Designing a nanobody against sensory transduction protein regX3

The target is sensory transduction protein regX3 from Planctomycetia, or possibly one domain of it: MTHILVAEDSFALANLLDFVLKSAGFEVDLRRTGGAALKAGMERSYDLILLDQQMPLLTGVGVIEALRTDGPNQSTPIFLCTAKTHELDLEDIQGRLAVTDIFHKPFSPKNLVERLKTAIPVAANG

The starting binder is a nanobody, numbered sequentially rather than by an antibody scheme: QVQLQESGGGLVQAGGSLRLSCAASGNTFSIYLMGWYRQAPGKERELVASITTDGIALYADSVKGRFTISRDNAKNTVYLQMNSLKPEDTAVYYCAAIEVRWTPDGFLFDGPKQYWGQGTQVTVSS

Backbone model:
Amino acid sequence: MTHILVAEDSFALANLLDFVLKSAGFEVDLRRTGGAALKAGMERSYDLILLDQQMPLLTGVGVIEALRTDGPNQSTPIFLCTAKTHELDLEDIQGRLAVTDIFHKPFSPKNLVERLKTAIPVAANG
Amino acid sequence: QVQLQESGGGLVQAGGSLRLSCAASGNTFSIYLMGWYRQAPGKERELVASITTDGIALYADSVKGRFTISRDNAKNTVYLQMNSLKPEDTAVYYCAAIEVRWTPDGFLFDGPKQYWGQGTQVTVSS
């Protein structure tokens, strides 16, 4: 069973994502703050991490920086969701932080599920 | 605007059954997902069960096999049949609905919007 960490502070979107991903066969840990997501990502490994960029106090990028520095998710595929891509240095984020993909809002739930499935390694990839 | 009205809560002995109902009224055409959350004193609100307009249901692990969610689309009403109730099922149960508006290409037109009922108390005595 593929296990995904999802961080999204909007209650409605978080619950929709939780439903969509679980219905697609994923096991989902849902967190609604960057701090809670970071704690979860430091405590165990995941097959994929999906993070909203716009979270209060600790942004998605802030969570990624910490996860890439220490803990069991230093190489885990990470998707970053944002409505404001123009505020991000995409080359730095994808190069330095090894973000797998950046999802622009609005997005299609079907497309999200398909892209997550293609990003999950069949085996631990070296 | 959507309004949700719960009914069917009450006091029941362990091992007993209750059936909750939630009727949606107002502009319900874009309601995609309806379901039940619960909140016990001192705990966070958690998903119990949810169901799409197409009848696809999802359950929390703690209630699988004991609770059944169903939906009457003609009445815009969702039901939660709760069997084999335990004291740990004691909580305020909230009906929730998620409005999703889609573009023709299957993208979210806006962020989804969640509506809540006022809640109904379920108390399971030992």

Every structure here, and every gain, loss or lack of effect, is computed rather than measured.

Step 1 makes Leu33→Gln + Ile56→Met in the starting design, the first parent. Binder Leu33, in CDR1, rests against target Phe19, while Ile56, in CDR2, only grazes target Phe19 and Ser23. Predicted affinity is lower. The variant has no reliable placement on the target, but a polar amide may be a poorer neighbour than leucine for an aromatic ring.

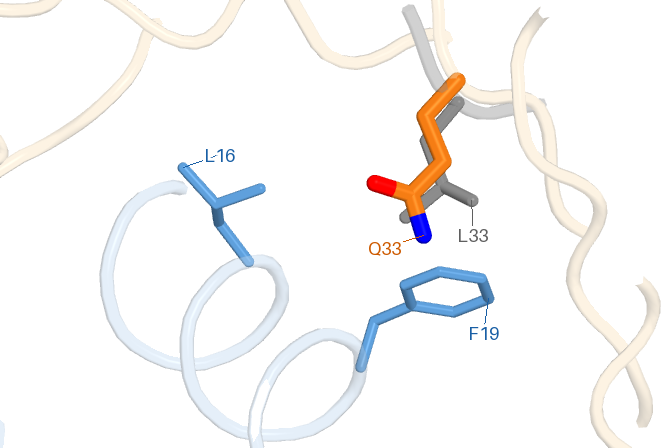
Leu33→Gln overlaid on the parent's pose near target Leu16 and Phe19, with the old side chain gray, the new one orange and target residues blue. Throughout, dashed lines are the polar contacts of just the one model drawn; the description keeps to bonds found in a majority of the models.

Step 2 is Pro112→Val in CDR3, where the proline lies against target Ala12, Leu13 and Leu16. Computed binding goes up, and this variant becomes the parent. Valine touches the same helical residues, so the contacts alone do not explain the gain. It may keep a compact hydrophobic fit while freeing the backbone from proline's ring.

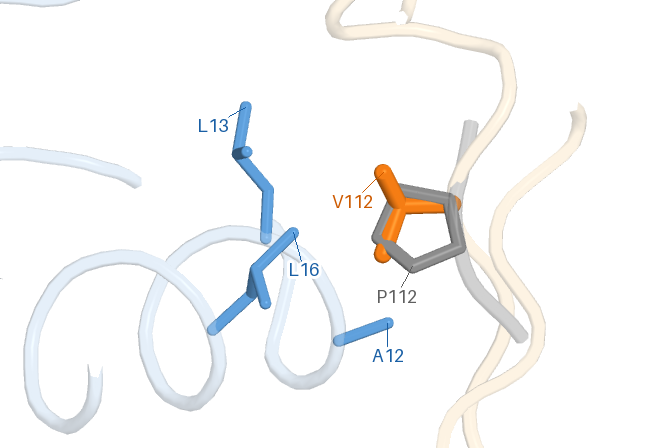
Pro112→Val beside target Ala12, Leu13 and Leu16.

Step 3 combines Phe107→Ile + Phe109→Leu + Gln114→Ile in CDR3. Binder Phe107 touches target Leu16 and Pro109, and binder Phe109 touches Leu13, Leu17 and the target's own Phe107. Gln114 meets target Ala12 and hydrogen-bonds to Asn15. The set is expected to hurt badly. Its binding geometry is uncertain, though removing both rings may leave too little hydrophobic bulk in the loop.

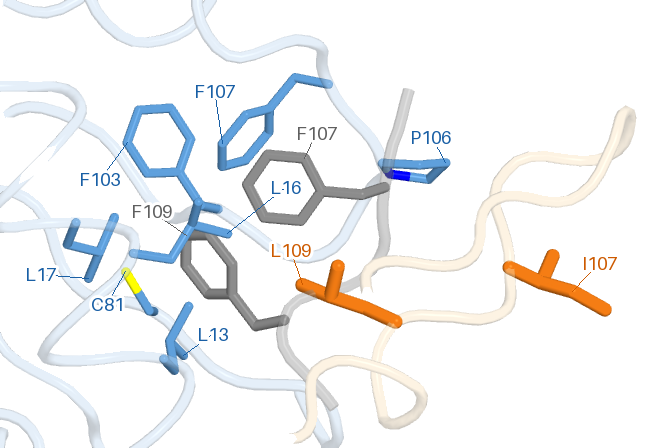
Phe109→Leu and Phe107→Ile overlaid on the parent's pose near target Leu13, Leu16, Leu17 and Phe107.

Step 4 tries Ile98→Tyr + Phe107→Ile. Binder Ile98, also in CDR3, sits against target Asn15 and Leu16, and binder Phe107 against target Leu16 and Pro109. Computed binding goes down. No dependable contacts emerge, and this pair alone cannot show which change is responsible.

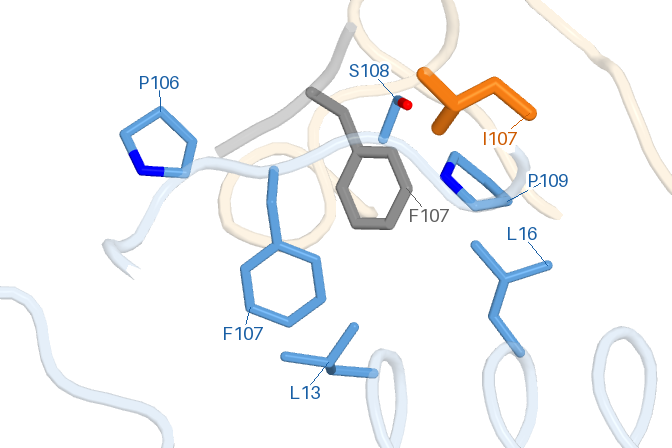
Phe107→Ile near target Leu16, Phe107, Ser108 and Pro109.

Step 5 makes Leu108→Lys + Phe109→Met + Val112→Gly. Binder Leu108 has no consistent partner, Phe109 meets target Leu13, Leu17 and Phe107, and Val112 covers target Ala12, Leu13 and Leu16. The result is lower predicted affinity, with the complex poorly defined. Glycine removes a packing side chain and methionine replaces a rigid ring with a flexible chain, either of which could loosen the loop.

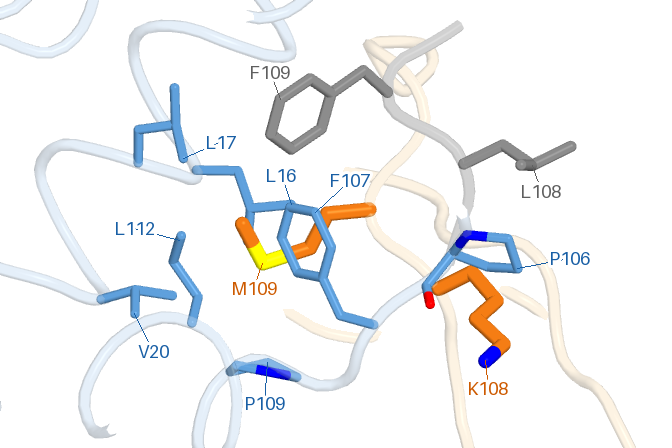
Phe109→Met and Leu108→Lys overlaid on the parent's pose near target Leu17, Pro106, Phe107 and Pro109.

Step 6 pairs Gly106→Leu + Val112→Tyr. The CDR3 glycine makes no lasting contact, whereas the valine touches target Ala12, Leu13 and Leu16. Computed binding goes down sharply, and the binder's position is unclear. Tyrosine may be too large for the site, or the loop may need glycine's flexibility.

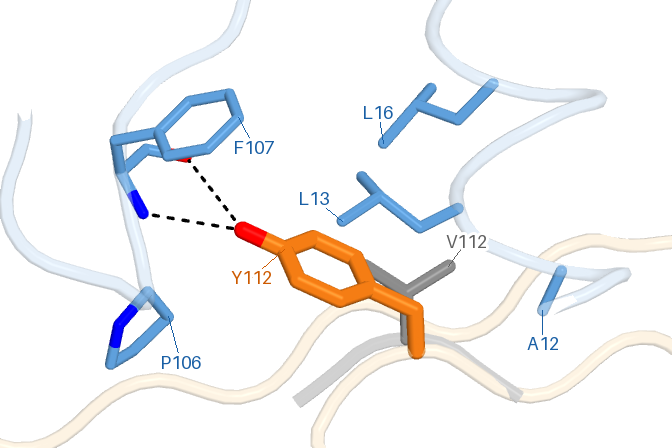
Val112→Tyr beside target Ala12, Leu13 and Leu16.

Step 7 makes Ile98→Tyr alone, replacing the side chain against target Asn15 and Leu16. This is expected to hurt. The new contacts cannot be trusted, but the result suggests that this parent does not readily accommodate the larger ring.

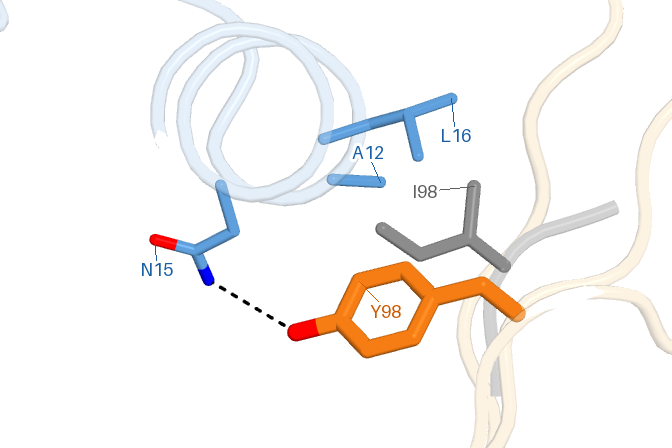
Ile98→Tyr beside target Ala12, Asn15 and Leu16.

Step 8 tries Tyr32→Trp + Phe109→Leu. Binder Tyr32, in CDR1, touches target Leu16, and Phe109 touches target Leu13, Leu17 and Phe107. Predicted affinity is about the same, so the parent stays. Trp32 keeps target Leu16 and also reaches Phe19 and Val20, while Leu109 keeps target Leu13 and Phe107 but loses Leu17. A gain at one position may offset a loss at the other.

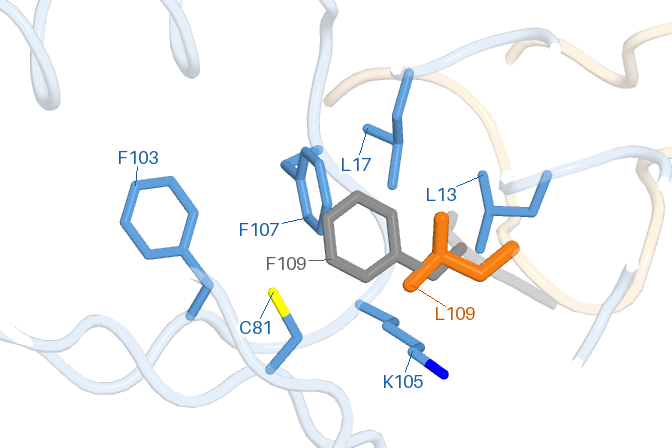
Phe109→Leu near target Leu13, Leu17 and Phe107.

Step 9 makes Phe107→Val + Phe109→Val + Gln114→Arg. The binder's rings together cover target Leu13, Leu16, Leu17, Phe107 and Pro109, and the glutamine touches target Ala12 and hydrogen-bonds to Asn15. Predicted affinity is far lower, with no convincing bound arrangement. The valines are probably too short to replace the rings, and arginine adds a charge that may lack a partner.

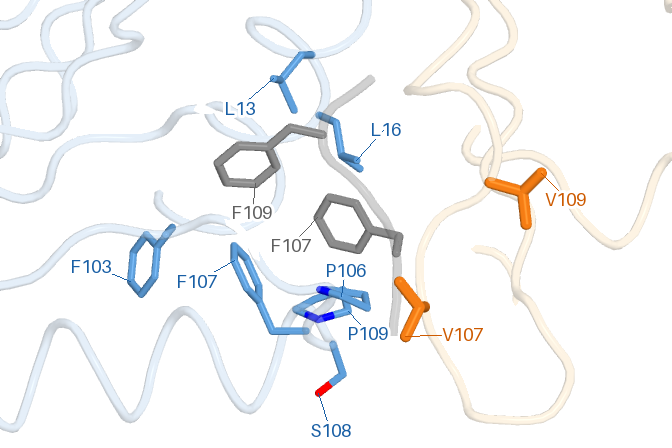
Phe109→Val and Phe107→Val overlaid on the parent's pose near target Leu13, Leu16, Phe107 and Pro109.

Step 10 is Thr52→Leu in CDR2, where the threonine lies against target Phe19. Computed binding goes down. Leucine still touches Phe19, but the binder's framework Tyr37 loses its packing against target Asn15. The extra bulk may nudge the binder out of position, showing how a local change can have a cost elsewhere.

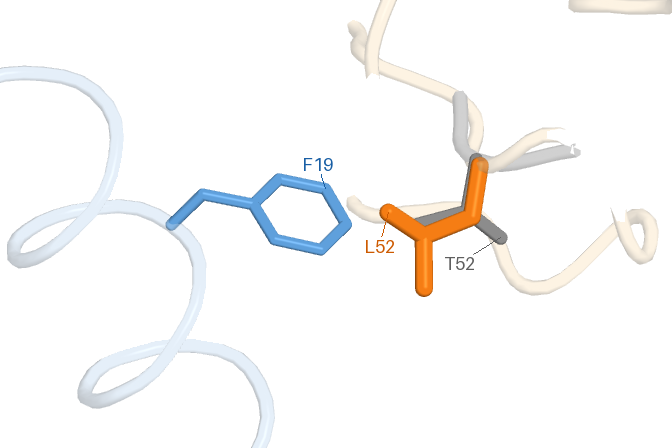
Thr52→Leu beside target Phe19.

Step 11 combines Tyr32→Trp + Ile98→Tyr + Phe107→Ile. Each of the old residues touches target Leu16, with Ile98 also meeting target Asn15 and binder Phe107 meeting target Pro109. Predicted affinity is much higher, and this variant becomes the parent. Trp32 spans target Leu16, Phe19 and Val20. Tyr98 lies against target Asn15 and Leu16 and hydrogen-bonds to Asn15, while Ile107 keeps only target Pro109. Binder Leu33 gains target Leu16 and binder Leu108 gains target Phe107, although Tyr37 loses both its hydrogen bond and its packing with Asn15.

This variant differs from that of step 4 only by Trp32, so tryptophan makes the difference in that setting, even though it brings no net gain alongside Leu109 in step 8. Its broad ring may settle the target helix in a position that suits Tyr98. The value of a change depends on its neighbours.

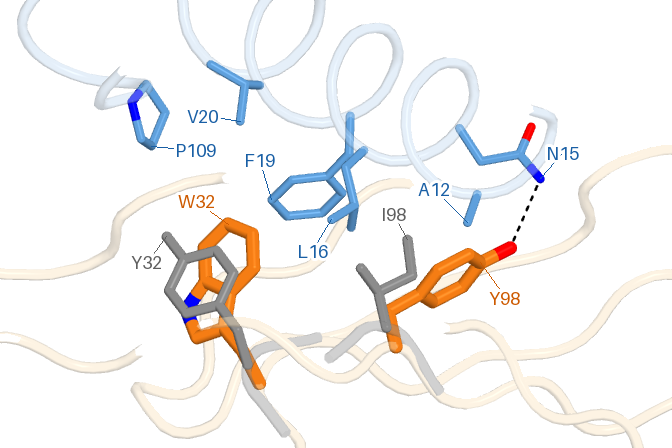
Ile98→Tyr and Tyr32→Trp beside target Asn15, Leu16, Phe19 and Val20.

Step 12 makes Leu33→Val + Leu58→Ile + Ile107→Ala. Binder Leu33 touches target Leu16 and Phe19, Leu58 in CDR2 touches target Phe19 and Lys22, and Ile107 touches target Pro109. These changes are expected to hurt considerably, and the binding mode is unresolved. All remain hydrophobic, which suggests that side-chain length and branching matter too.

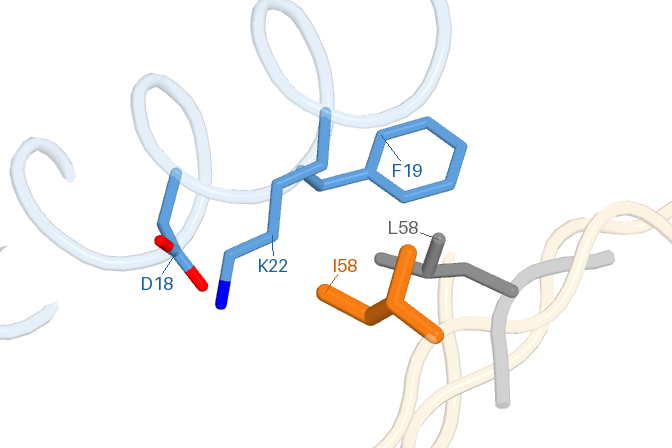
Leu58→Ile near target Asp18, Phe19 and Lys22.

Step 13 tries Leu33→Phe + Thr52→Ala + Ile56→Tyr around target Phe19. Binder Leu33 and Thr52 press against that ring and Ile56 brushes it, with Leu33 also meeting target Leu16. Computed binding goes down steeply. Without a trustworthy structure the cause is unclear, but the added rings may crowd Phe19.

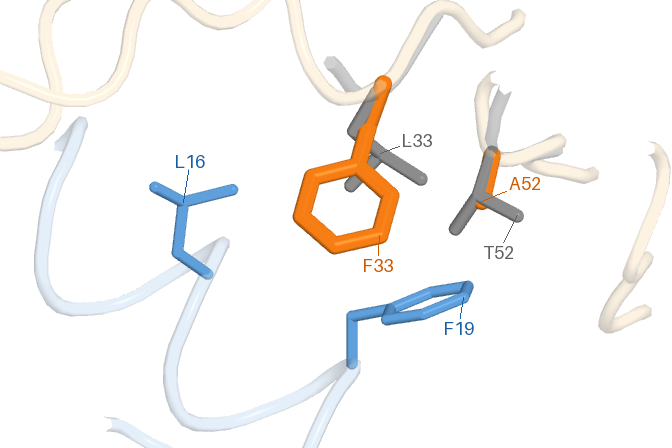
Leu33→Phe and Thr52→Ala overlaid on the parent's pose beside target Leu16 and Phe19.

Step 14 makes Tyr98→Gln + Ile107→Ser + Phe109→Leu. Tyr98 hydrogen-bonds to target Asn15 and touches Leu16, and Ile107 meets target Pro109. Binder Phe109 now nestles among target Leu13, Leu16, Val20, Phe107 and Pro109, with a backbone-to-backbone hydrogen bond to that Phe107. Predicted affinity is much lower, and no clear placement emerges. Smaller or more polar side chains probably give up too much hydrophobic packing.

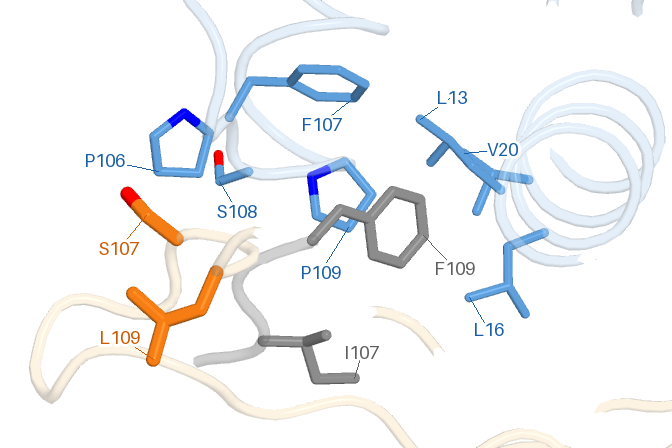
Phe109→Leu and Ile107→Ser overlaid on the parent's pose near target Leu13, Leu16, Phe107 and Pro109.

Step 15 is Leu33→Met + Ile107→Phe + Leu108→Thr. Binder Leu33 contacts target Leu16 and Phe19, Ile107 contacts target Pro109, and Leu108 contacts target Pro106 and Phe107. Computed binding goes down a long way. Met33 keeps only target Phe19, Thr108 keeps only target Phe107, and the restored phenylalanine still meets Pro109. Binder Gln114 loses its hydrogen bond to target Asn15. Binder Phe109 gains target Leu17, Ser108 and Leu112, but this apparently cannot repay the losses spread across the interface.

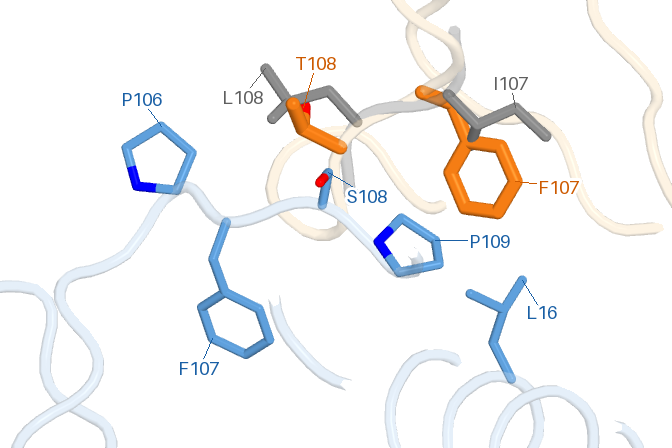
Leu108→Thr and Ile107→Phe near target Pro106, Phe107, Ser108 and Pro109.

Step 16 combines Leu33→Met + Ile107→Arg + Val112→Trp. The leucine touches target Leu16 and Phe19, the isoleucine target Pro109, and the valine target Ala12 and Leu16. The combination is expected to hurt severely and gives no dependable complex. Tryptophan may overfill the valine's site, as tyrosine may in step 6, and arginine puts a charge at a nonpolar contact.

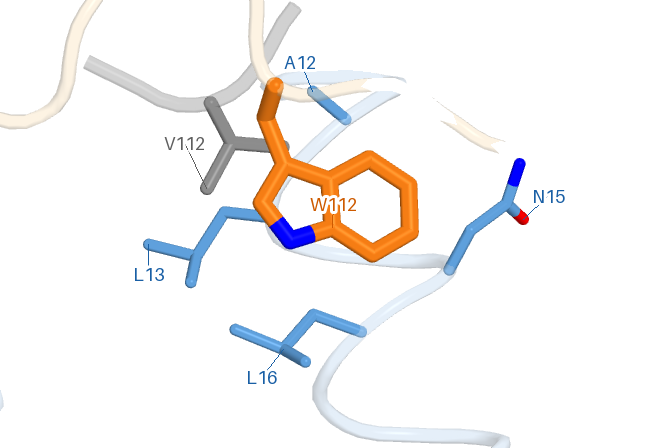
Val112→Trp beside target Ala12, Leu13, Asn15 and Leu16.

Step 17 makes Val112→Pro, returning the starting residue to the spot against target Ala12 and Leu16. Predicted affinity is far lower, with the binder's placement in doubt. This isolated change agrees with step 2: valine is favored in both backgrounds, perhaps because proline restricts the backbone and lacks an amide hydrogen.

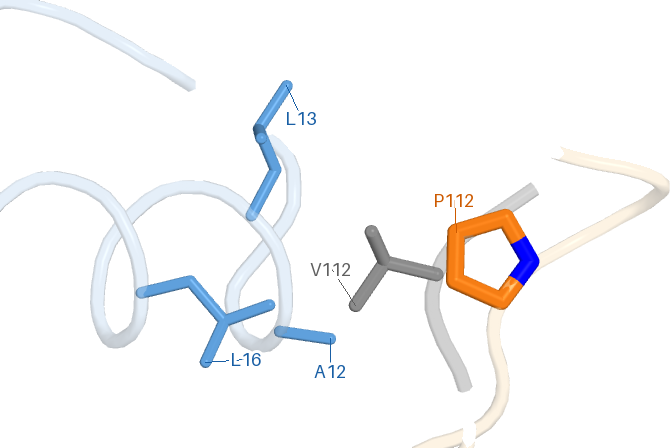
Val112→Pro overlaid on the parent's pose beside target Ala12, Leu13 and Leu16.

Step 18 pairs Thr52→Ser + Gln114→Ile. The threonine touches target Phe19, while the glutamine lies against target Phe11 and Ala12 and hydrogen-bonds to Asn15. The pair is expected to help and is carried forward. Ser52 keeps Phe19, and Ile114 keeps Phe11 and Ala12 without the hydrogen bond. Binder Ile56 now settles against target Phe19, Leu108 reaches target Ser108, and Val112 regains target Leu13. Serine may allow a closer approach, and isoleucine may suit its nonpolar neighbours, but neither is tested alone.

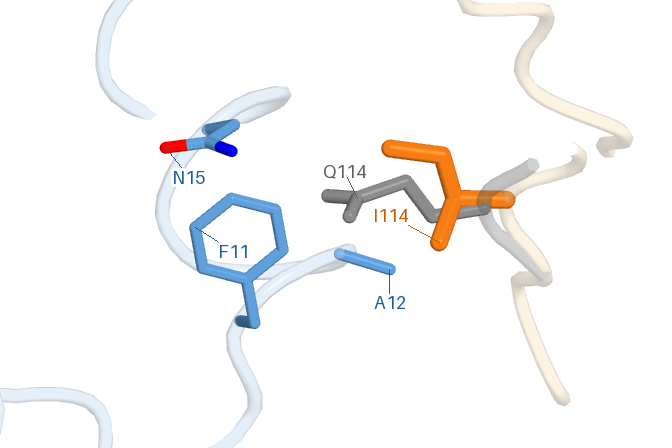
Gln114→Ile beside target Phe11, Ala12 and Asn15.

The best design overall carries Tyr32→Trp + Thr52→Ser + Ile98→Tyr + Phe107→Ile + Pro112→Val + Gln114→Ile. Its predicted affinity is far higher than the starting design's, and its interface is modelled with confidence.

Its sequence is: QVQLQESGGGLVQAGGSLRLSCAASGNTFSIWLMGWYRQAPGKERELVASISTDGIALYADSVKGRFTISRDNAKNTVYLQMNSLKPEDTAVYYCAAYEVRWTPDGILFDGVKIYWGQGTQVTVSS

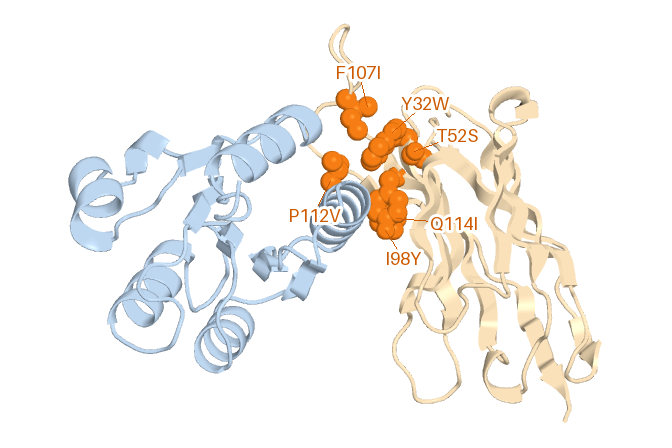
The whole final complex, with the target pale blue, the binder pale orange and the side chains that differ from the start as orange spheres.

The predictions favor a binder that covers the target's largely hydrophobic helical face from Phe11 to Val20, along with the stretch from Pro106 to Pro109. On the binder, they favor a broad aromatic at 32 over target Leu16, Phe19 and Val20, together with tyrosine at 98 to hydrogen-bond to target Asn15. Phenylalanine at binder position 109 bridges the two target segments, supported by aliphatic residues at 107 and 108. Compact valine suits 112, while Ile114 and framework Trp116 cover target Phe11. Around target Phe19, the favored arrangement keeps binder leucines at 33 and 58 and a small hydroxyl-bearing residue at 52.

The clearest things to avoid are proline at 112, leucine at 52, and tyrosine at 98 without Trp32. Less certainly, because the changes come in groups, the predictions also disfavor glycine or large rings at 112, replacing Leu33, shrinking Phe109, and placing very small, polar or charged residues at binder positions 107 and 108.